The target is a winged helix DNA-binding domain-containing protein from Burkholderiales: MNTTLPQFDPLLHQPLRTQIAAYLAARGEATFSELKQALKATDGNLDSHMTKFTDVGYVKARKQEAATGRAQTVFSLTPAGRKALAAYIAQLHTLMTLSEAAPALPTASQRVRPA

The starting design is a 76-residue minibinder: QSFAARLESSSNSALLAAFGAALIAAYGTGSVEAGVEEFEREAAKRERRESREERRRRRRELRELLRAMLRWFRSQ

Co-folded model of the target and the binder:
């Protein structure tokens, strides 16, 4: 009760949005189709999340001509998005280490622990 | 410095990229160890001197972080 819990970034504190940001950090950039396949997301759900990201300035979009000649939108993290993701991961790690009990070592057999 | 502190205090996009790849691999397979392997594959591209003890500490912290995040993602 003595700690002020950090305010999590509301954009990043959502499982799919965290994964989108991680994917873009890992790949540098991705098309809508690549994100949809990699994250097994629906079109509408993904489009909603990408709109939120571009609106706050964490992601940018650009047009690119694919090898087939079709235009594609390519997304990437902005510097602000990279900083926000790094900060969010650090906050999660800090919170989890503060809340961590001394968990039992899992073994092949169950044991009654002295407590 | 802990792994998470290095992520936050650094604008090192290669480290963040390696972590991002690790998380996607861990989520897609359900395996923390797959995530650790992917991180090391991506990090090896940067070639950095690291003592055996530093590497062991980093692997432990990374494993714990990936496990915690997988648990959080599953509970949502």
């Amino acid at each position: 009760m003595n700690t002020t819990l950090p305010q999590f970034d509301p954009l990043l504190h959502q499982p799919l949005r965290t994964q989108i940001a991680a994917y873009l950090a890992a790949r540098g950039e991705a098309t809508f189709s690549e994100l949809k396949q990699a994250l097994k997301a629906t079109d509408g759900n993904l489009d909603s999340h990408m709109t939120k990201f571009t609106d706050v300035g964490y992601v940018k979009a650009r047009k690119q001509e694919a090898a087939t000649g079709r235009a594609q939108t390519v997304f990437s993290l902005t510097p602000a998005g990279r900083k926000a993701l790094a900060a969010y991961i650090a906050q999660l790690h800090t919170l989890m280490t503060l809340s961590e009990a001394a968990p039992a070592l899992p073994t092949a057999s169950q044991r009654v622990r002295p407590a | 410095q802990s792994f998470a502190a290095r992520l936050e205090s650094s604008s090192n996009s290669a480290l963040l990229a390696a972590f991002g790849a690790a998380l996607i691999a861990a989520y897609g397979t359900g395996s923390v160890e797959a995530g650790v392997e992917e991180f090391e594959r991506e990090a090896a591209k940067r070639e950095r001197r690291e003592s055996r003890e530093e590497r062991r500490r980093r692997r432990r912290e990374l494993r714990e972080l990936l496990r915690a995040m997988l648990r959080w993602f599953r509970s949502q």

The site is mostly helical. One stretch of the target contributes P15, T18, Q19, A22 and Y23, beside loop residues H13 and Q14. Another runs from R82 to M96 and includes the nonpolar L85, A86, I89 and L92.

All structures and binding changes here are computed by a model rather than measured. Each design makes substitutions in the reference, the best binder up to that point.

## Design 1

Q: Would the E64->R variant be preferred over the starting design for engaging the target?

A: Yes, it is predicted to bind better. On the binder's helix 4, E64 sits near the target's E100, another negative charge. Arginine removes that likely repulsion and hydrogen-bonds to the backbone of target M96, and either effect may help. This becomes the reference.

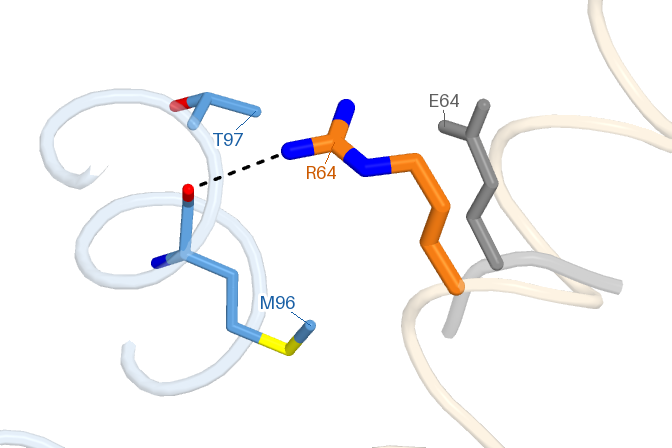
E64->R beside target M96 and T97, with the old side chain gray, the new one orange and target residues blue. In every panel, a dashed line is a polar contact in that particular model; the text follows the consensus of the predictions, so the two can differ.

## Design 2

Q: Does A4->P + L16->G + Y27->D show enhanced affinity over the reference?

A: No, predicted affinity is greatly diminished. In the reference, binder A4 rests on target A90 and H93, binder L16 on target A25, R82, L85 and A86, and binder Y27 on target Q19. The variant cannot be placed reliably, so its contacts are unknown. Proline and glycine both tend to destabilize helices, which may contribute.

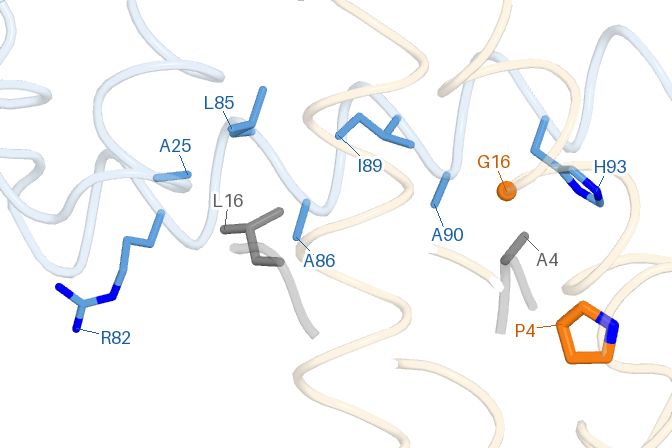
L16->G and A4->P laid onto the reference pose, near target A25, R82, L85, A86, A90 and H93.

## Design 3

Q: Is N12->E + A14->P + Y27->N predicted to be an improvement on the reference?

A: Yes, a large improvement. The binder's loop position 12, previously without a steady partner, forms a salt bridge with target R82. On helix 2, position 27 trades packing against target Q19 for a hydrogen bond, a natural pairing of two amides. Binder W72 also gains target T18, while binder L23 loses target A22.

Position 14 makes no lasting contact either way, so the polar pairs are the likeliest explanation, though neither is tested alone. All three substitutions carry forward.

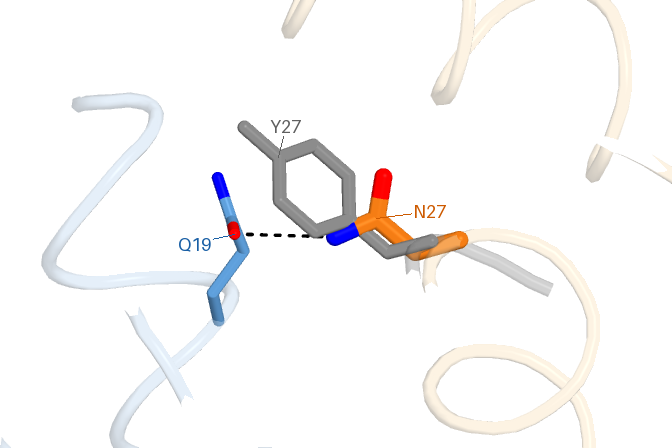
Y27->N beside target Q19.

## Design 4

Q: Claim: S11->A + G28->R + R48->Y makes a better binder than the reference. Agree or disagree?

A: Agree, it is predicted to bind better. The binder's loop serine only grazes target R82, K83 and A86, whereas alanine settles against K83. Binder position 48 has no steady contact, and the new R28 lies near target R27, a seemingly unfavorable pairing. Better packing may outweigh that repulsion, but the effects cannot be separated. This is the new reference.

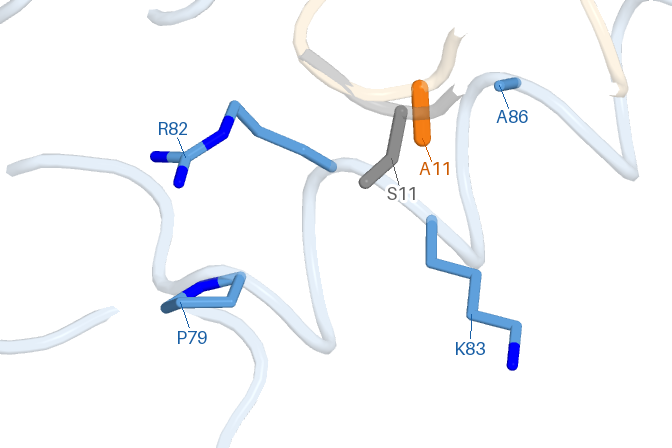
S11->A among target P79, R82, K83 and A86.

## Design 5

Q: Would A17->V + E61->T + Q76->W be preferred over the reference?

A: No, the reference is predicted to bind better. Valine gains packing on target A26, and tryptophan keeps the contact with target P15. Threonine still touches target H93 but lacks glutamate's hydrogen bond to it, and binder M69 loses target I89. Those losses may outweigh the added packing.

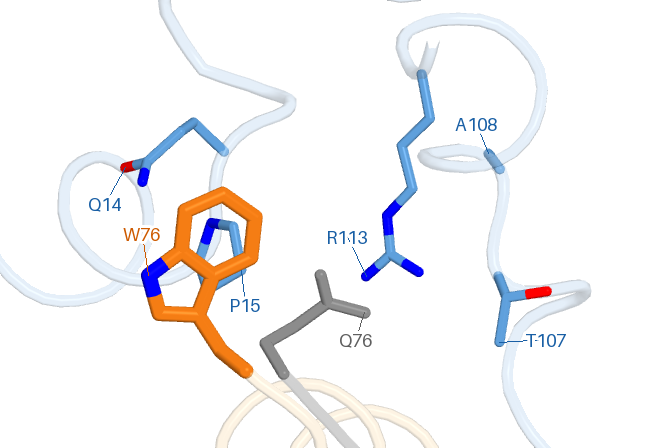
Q76->W with target Q14, P15, T107, A108 and R113.

## Design 6

Q: Does A68->M show enhanced affinity over the reference?

A: No, predicted affinity is comparable. Alanine on helix 4 touches target M96, while the longer methionine meets target L92 instead. Swapping one nonpolar contact for another appears to be an even trade, and the reference keeps alanine.

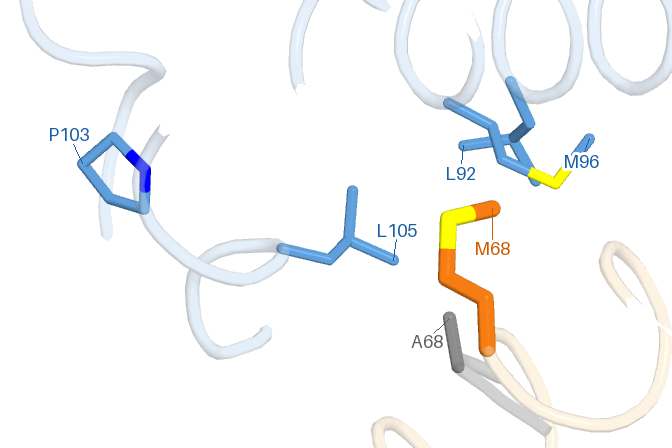
A68->M with target L92, M96, P103 and L105.

## Design 7

Q: Is E12->D + L16->M + F73->M predicted to improve on the reference?

A: No, it is a large step backward. Aspartate preserves the salt bridge with target R82, but methionine at 16 loses target A25 and R82, and methionine at 73 loses target T18. On helix 1, binder F3 and L7 lose target H93 and I89, although binder E8 gains target A87. The flexible methionines may fill this surface less well than the side chains they replace.

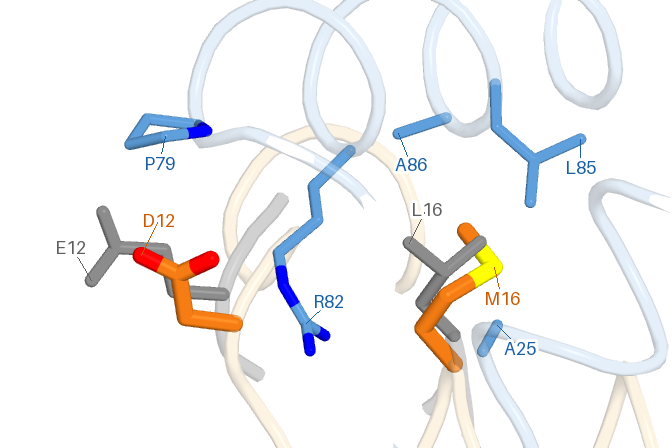
L16->M and E12->D near target A25, R82, L85 and A86.

## Design 8

Q: Claim: L16->E + F19->V + E61->D binds better than the reference. Agree or disagree?

A: Disagree; it is predicted to bind far worse. Binder positions 19 and 61 keep their partners, target I89 and H93. Glutamate at 16, however, puts a charge against the target's nonpolar L85 and A86, which is probably costly. The salt bridge from binder E12 to target R82 also disappears, along with binder A11's packing on target K83 and binder M69's on target I89.

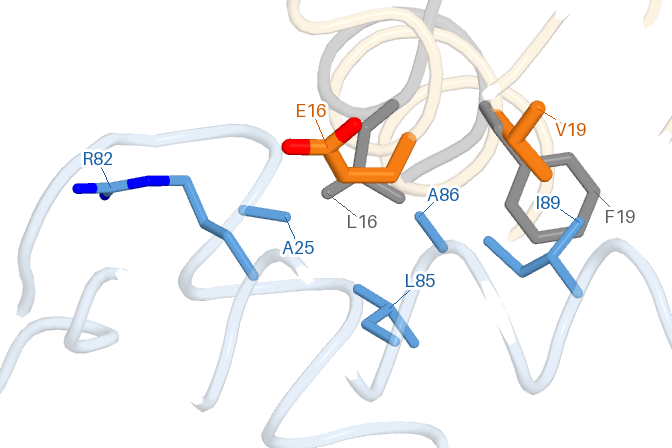
L16->E and F19->V near target A25, R82, L85, A86 and I89.

## Design 9

Q: Would L16->A + M69->F + Q76->N be preferred for engaging the target?

A: No, the reference is expected to bind far better. There, binder L16 spans both stretches of the site, binder M69 lies against target I89 and L92, and binder Q76 meets target P15. Alanine could leave a gap and phenylalanine could crowd its neighbors, but the variant yields no trustworthy complex to check either idea.

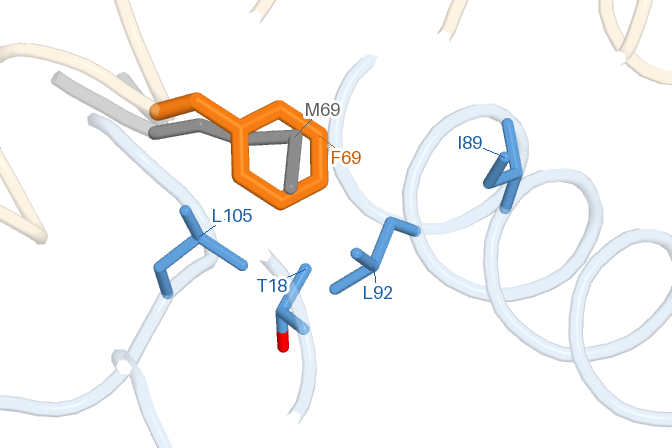
M69->F with target T18, I89, L92 and L105.

## Design 10

Q: Does A4->L + W72->L + F73->M show enhanced affinity over the reference?

A: No, modelled affinity is sharply diminished. The two aromatic rings on helix 4 together cover target H13, Q14, P15, T18 and Q19. Their replacements give up Q14 and P15 while reaching target L92, so lost ring packing is a plausible cause. Position 4 may matter too: leucine keeps target H93 but loses A90, and binder F3 and E61 both let go of that histidine.

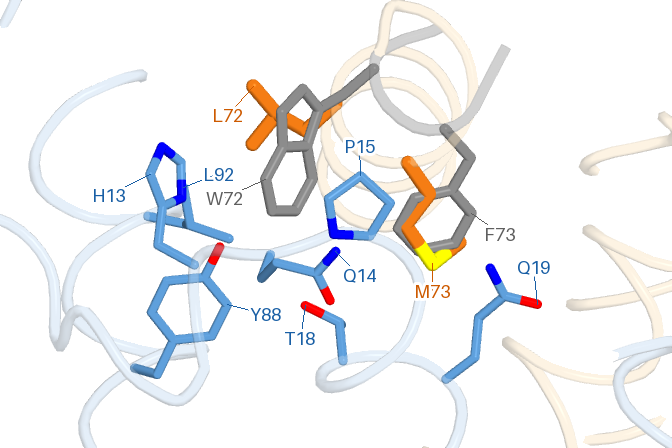
W72->L and F73->M near target H13, Q14, P15, T18, Q19 and L92.

## Design 11

Q: Is F73->Q predicted to be an improvement on the reference?

A: No, the two are roughly equal. Glutamine loses target T18 but still packs against target P15 and Q19, adding hydrogen bonds to Q19 and the P15 backbone. These may offset packing lost here and elsewhere, suggesting that this spot accepts a suitable polar side chain. The reference keeps phenylalanine.

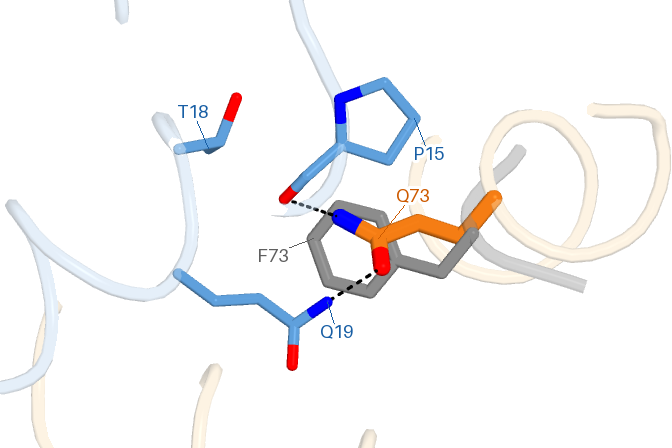
F73->Q beside target P15, T18 and Q19.

## Design 12

Q: Claim: E8->H + I24->N + R64->L is a better binder than the reference. Agree or disagree?

A: Disagree; predicted binding is about equal. Histidine on helix 1 adds target A87 to its contact with A90, while asparagine on helix 2 keeps target Y23 but loses A22. Binder R64 forms a salt bridge with target E100 in the current reference, whereas leucine only brushes target M96. Gains and losses may cancel, and nothing carries forward.

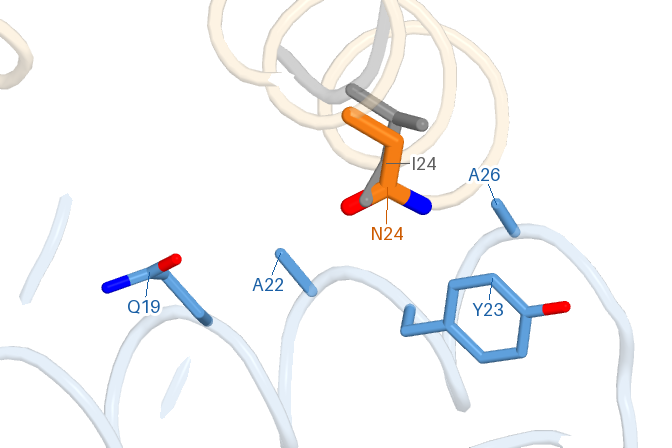
I24->N near target Q19, A22, Y23 and A26.

## Design 13

Q: Would L7->F + N27->G + F73->A be preferred over the reference?

A: No, the reference is predicted to bind far better. Phenylalanine at 7 touches target I89, as leucine does. Glycine, however, loses the hydrogen bond to target Q19, and alanine at 73 scarcely reaches target P15, leaving T18 and Q19 behind. Stripping two side chains from the same patch likely contributes to the drop.

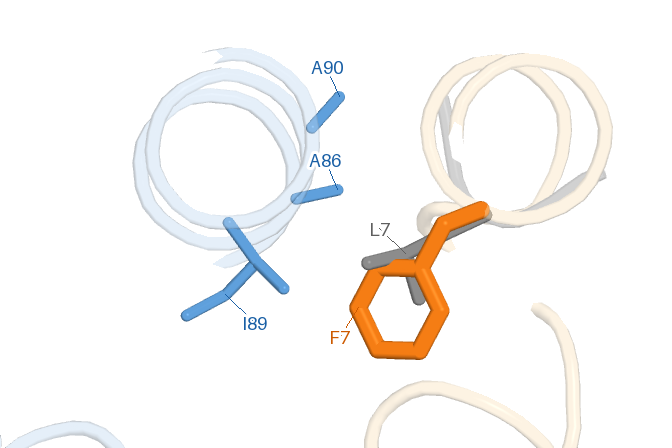
L7->F near target A86, I89 and A90.

## Design 14

Q: Does R64->H + W72->Y + Q76->L show enhanced affinity over the reference?

A: No, computed affinity is much diminished. Histidine replaces the salt bridge to target E100 with a hydrogen bond, and leucine stays on target P15. Tyrosine retains only target H13, where tryptophan also covers Q14, P15 and T18. A single ring may be too small for this patch, though that substitution is not isolated.

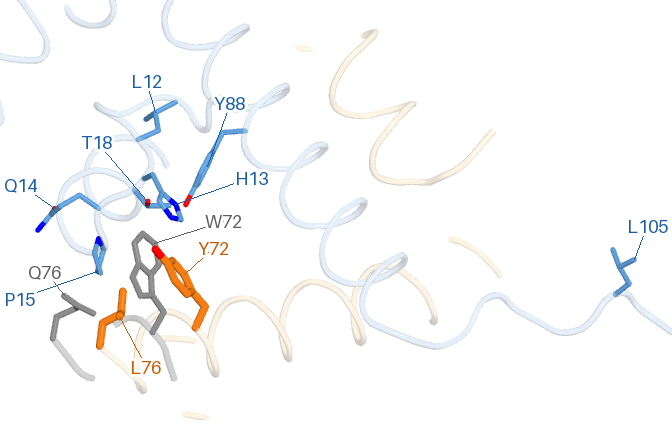
W72->Y and Q76->L near target L12, H13, Q14, P15 and T18.

## Design 15

Q: Is L7->I + A34->E + A43->L predicted to improve on the reference?

A: Yes, it is an improvement. Binder position 7 shifts from target I89 to A86, and neighboring E8 gains target A87, hinting that helix 1 settles differently. Positions 34 and 43 on helix 3 have no steady target contact before or after, and binder F3, M69 and W72 each lose some packing. The contacts do not clearly explain the gain. All three substitutions enter the reference.

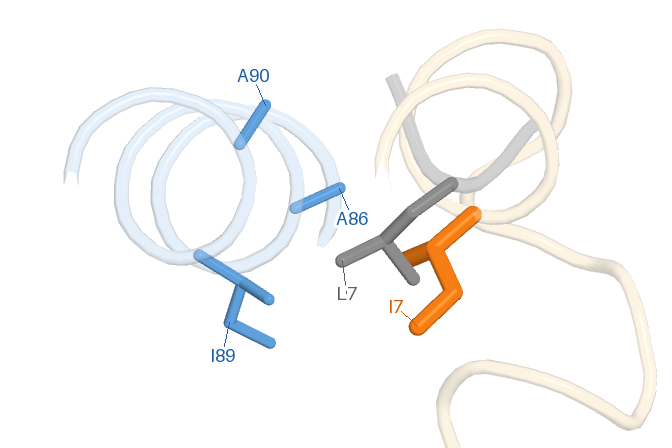
L7->I near target A86, I89 and A90.

## Design 16

Q: Claim: F19->L + N27->R + E61->I binds better than the reference. Agree or disagree?

A: Disagree; it is predicted to bind far worse. Leucine and isoleucine keep the contacts with target I89 and H93. Arginine still hydrogen-bonds to target Q19 and also reaches the backbone of target A38 and L39. Along helix 1, binder F3 and I7 gain packing while A4 and E8 lose some. These contacts offer no clear reason for so large a drop, and the reference stands.

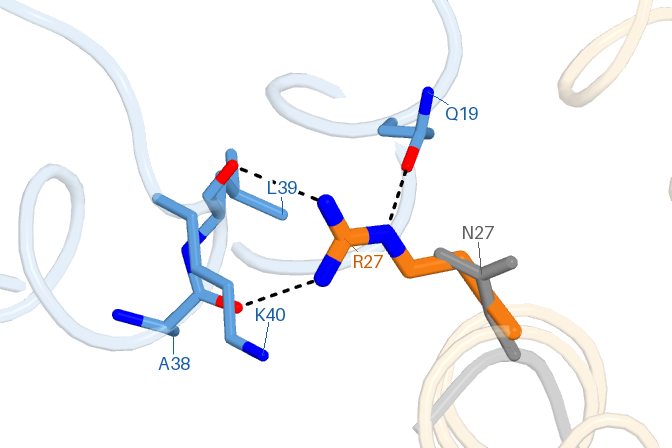
N27->R near target Q19, A38, L39 and K40.

## What this target wants

The best overall is design 15, predicted to bind far better than the start: QSFAARIESSAESPLLAAFGAALIAANRTGSVEEGVEEFERELAKREYRESREERRRRRRELRRLLRAMLRWFRSQ

It carries L7->I + S11->A + N12->E + A14->P + Y27->N + G28->R + A34->E + A43->L + R48->Y + E64->R.

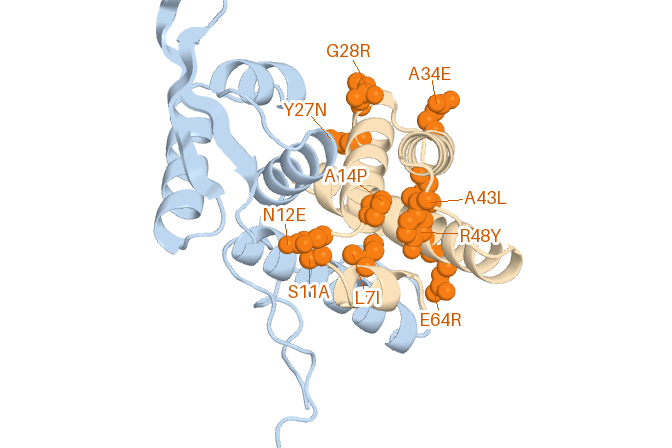
The final complex, with the target pale blue, the binder pale orange and side chains that differ from the start as orange spheres.

The predictions favor a nonpolar center. Binder L16 lies against target R82, L85 and A86, binder F19 against target I89, and binder L65, A68 and M69 against the patch of target L92 and M96. Binder A4, I7 and E8 follow the same target helix. The broad ring of binder W72 covers target H13 to P15, while binder position 73 does comparably with phenylalanine or glutamine, both reaching target P15 and Q19.

Around that center, the predictions favor matched polar partners: an acid at binder position 12 for target R82, and asparagine at 27 for target Q19. Alanine fits at 11, and glutamate at 61 sits against target H93. At binder position 64, near target E100, arginine is preferred to glutamate, the only gain traced to a single substitution.

The changes to avoid are replacing binder L16, shrinking W72 or F19, and cutting N27 and F73 down to tiny residues. Every design that does so is predicted to bind far worse, although each carries other substitutions that may share the blame.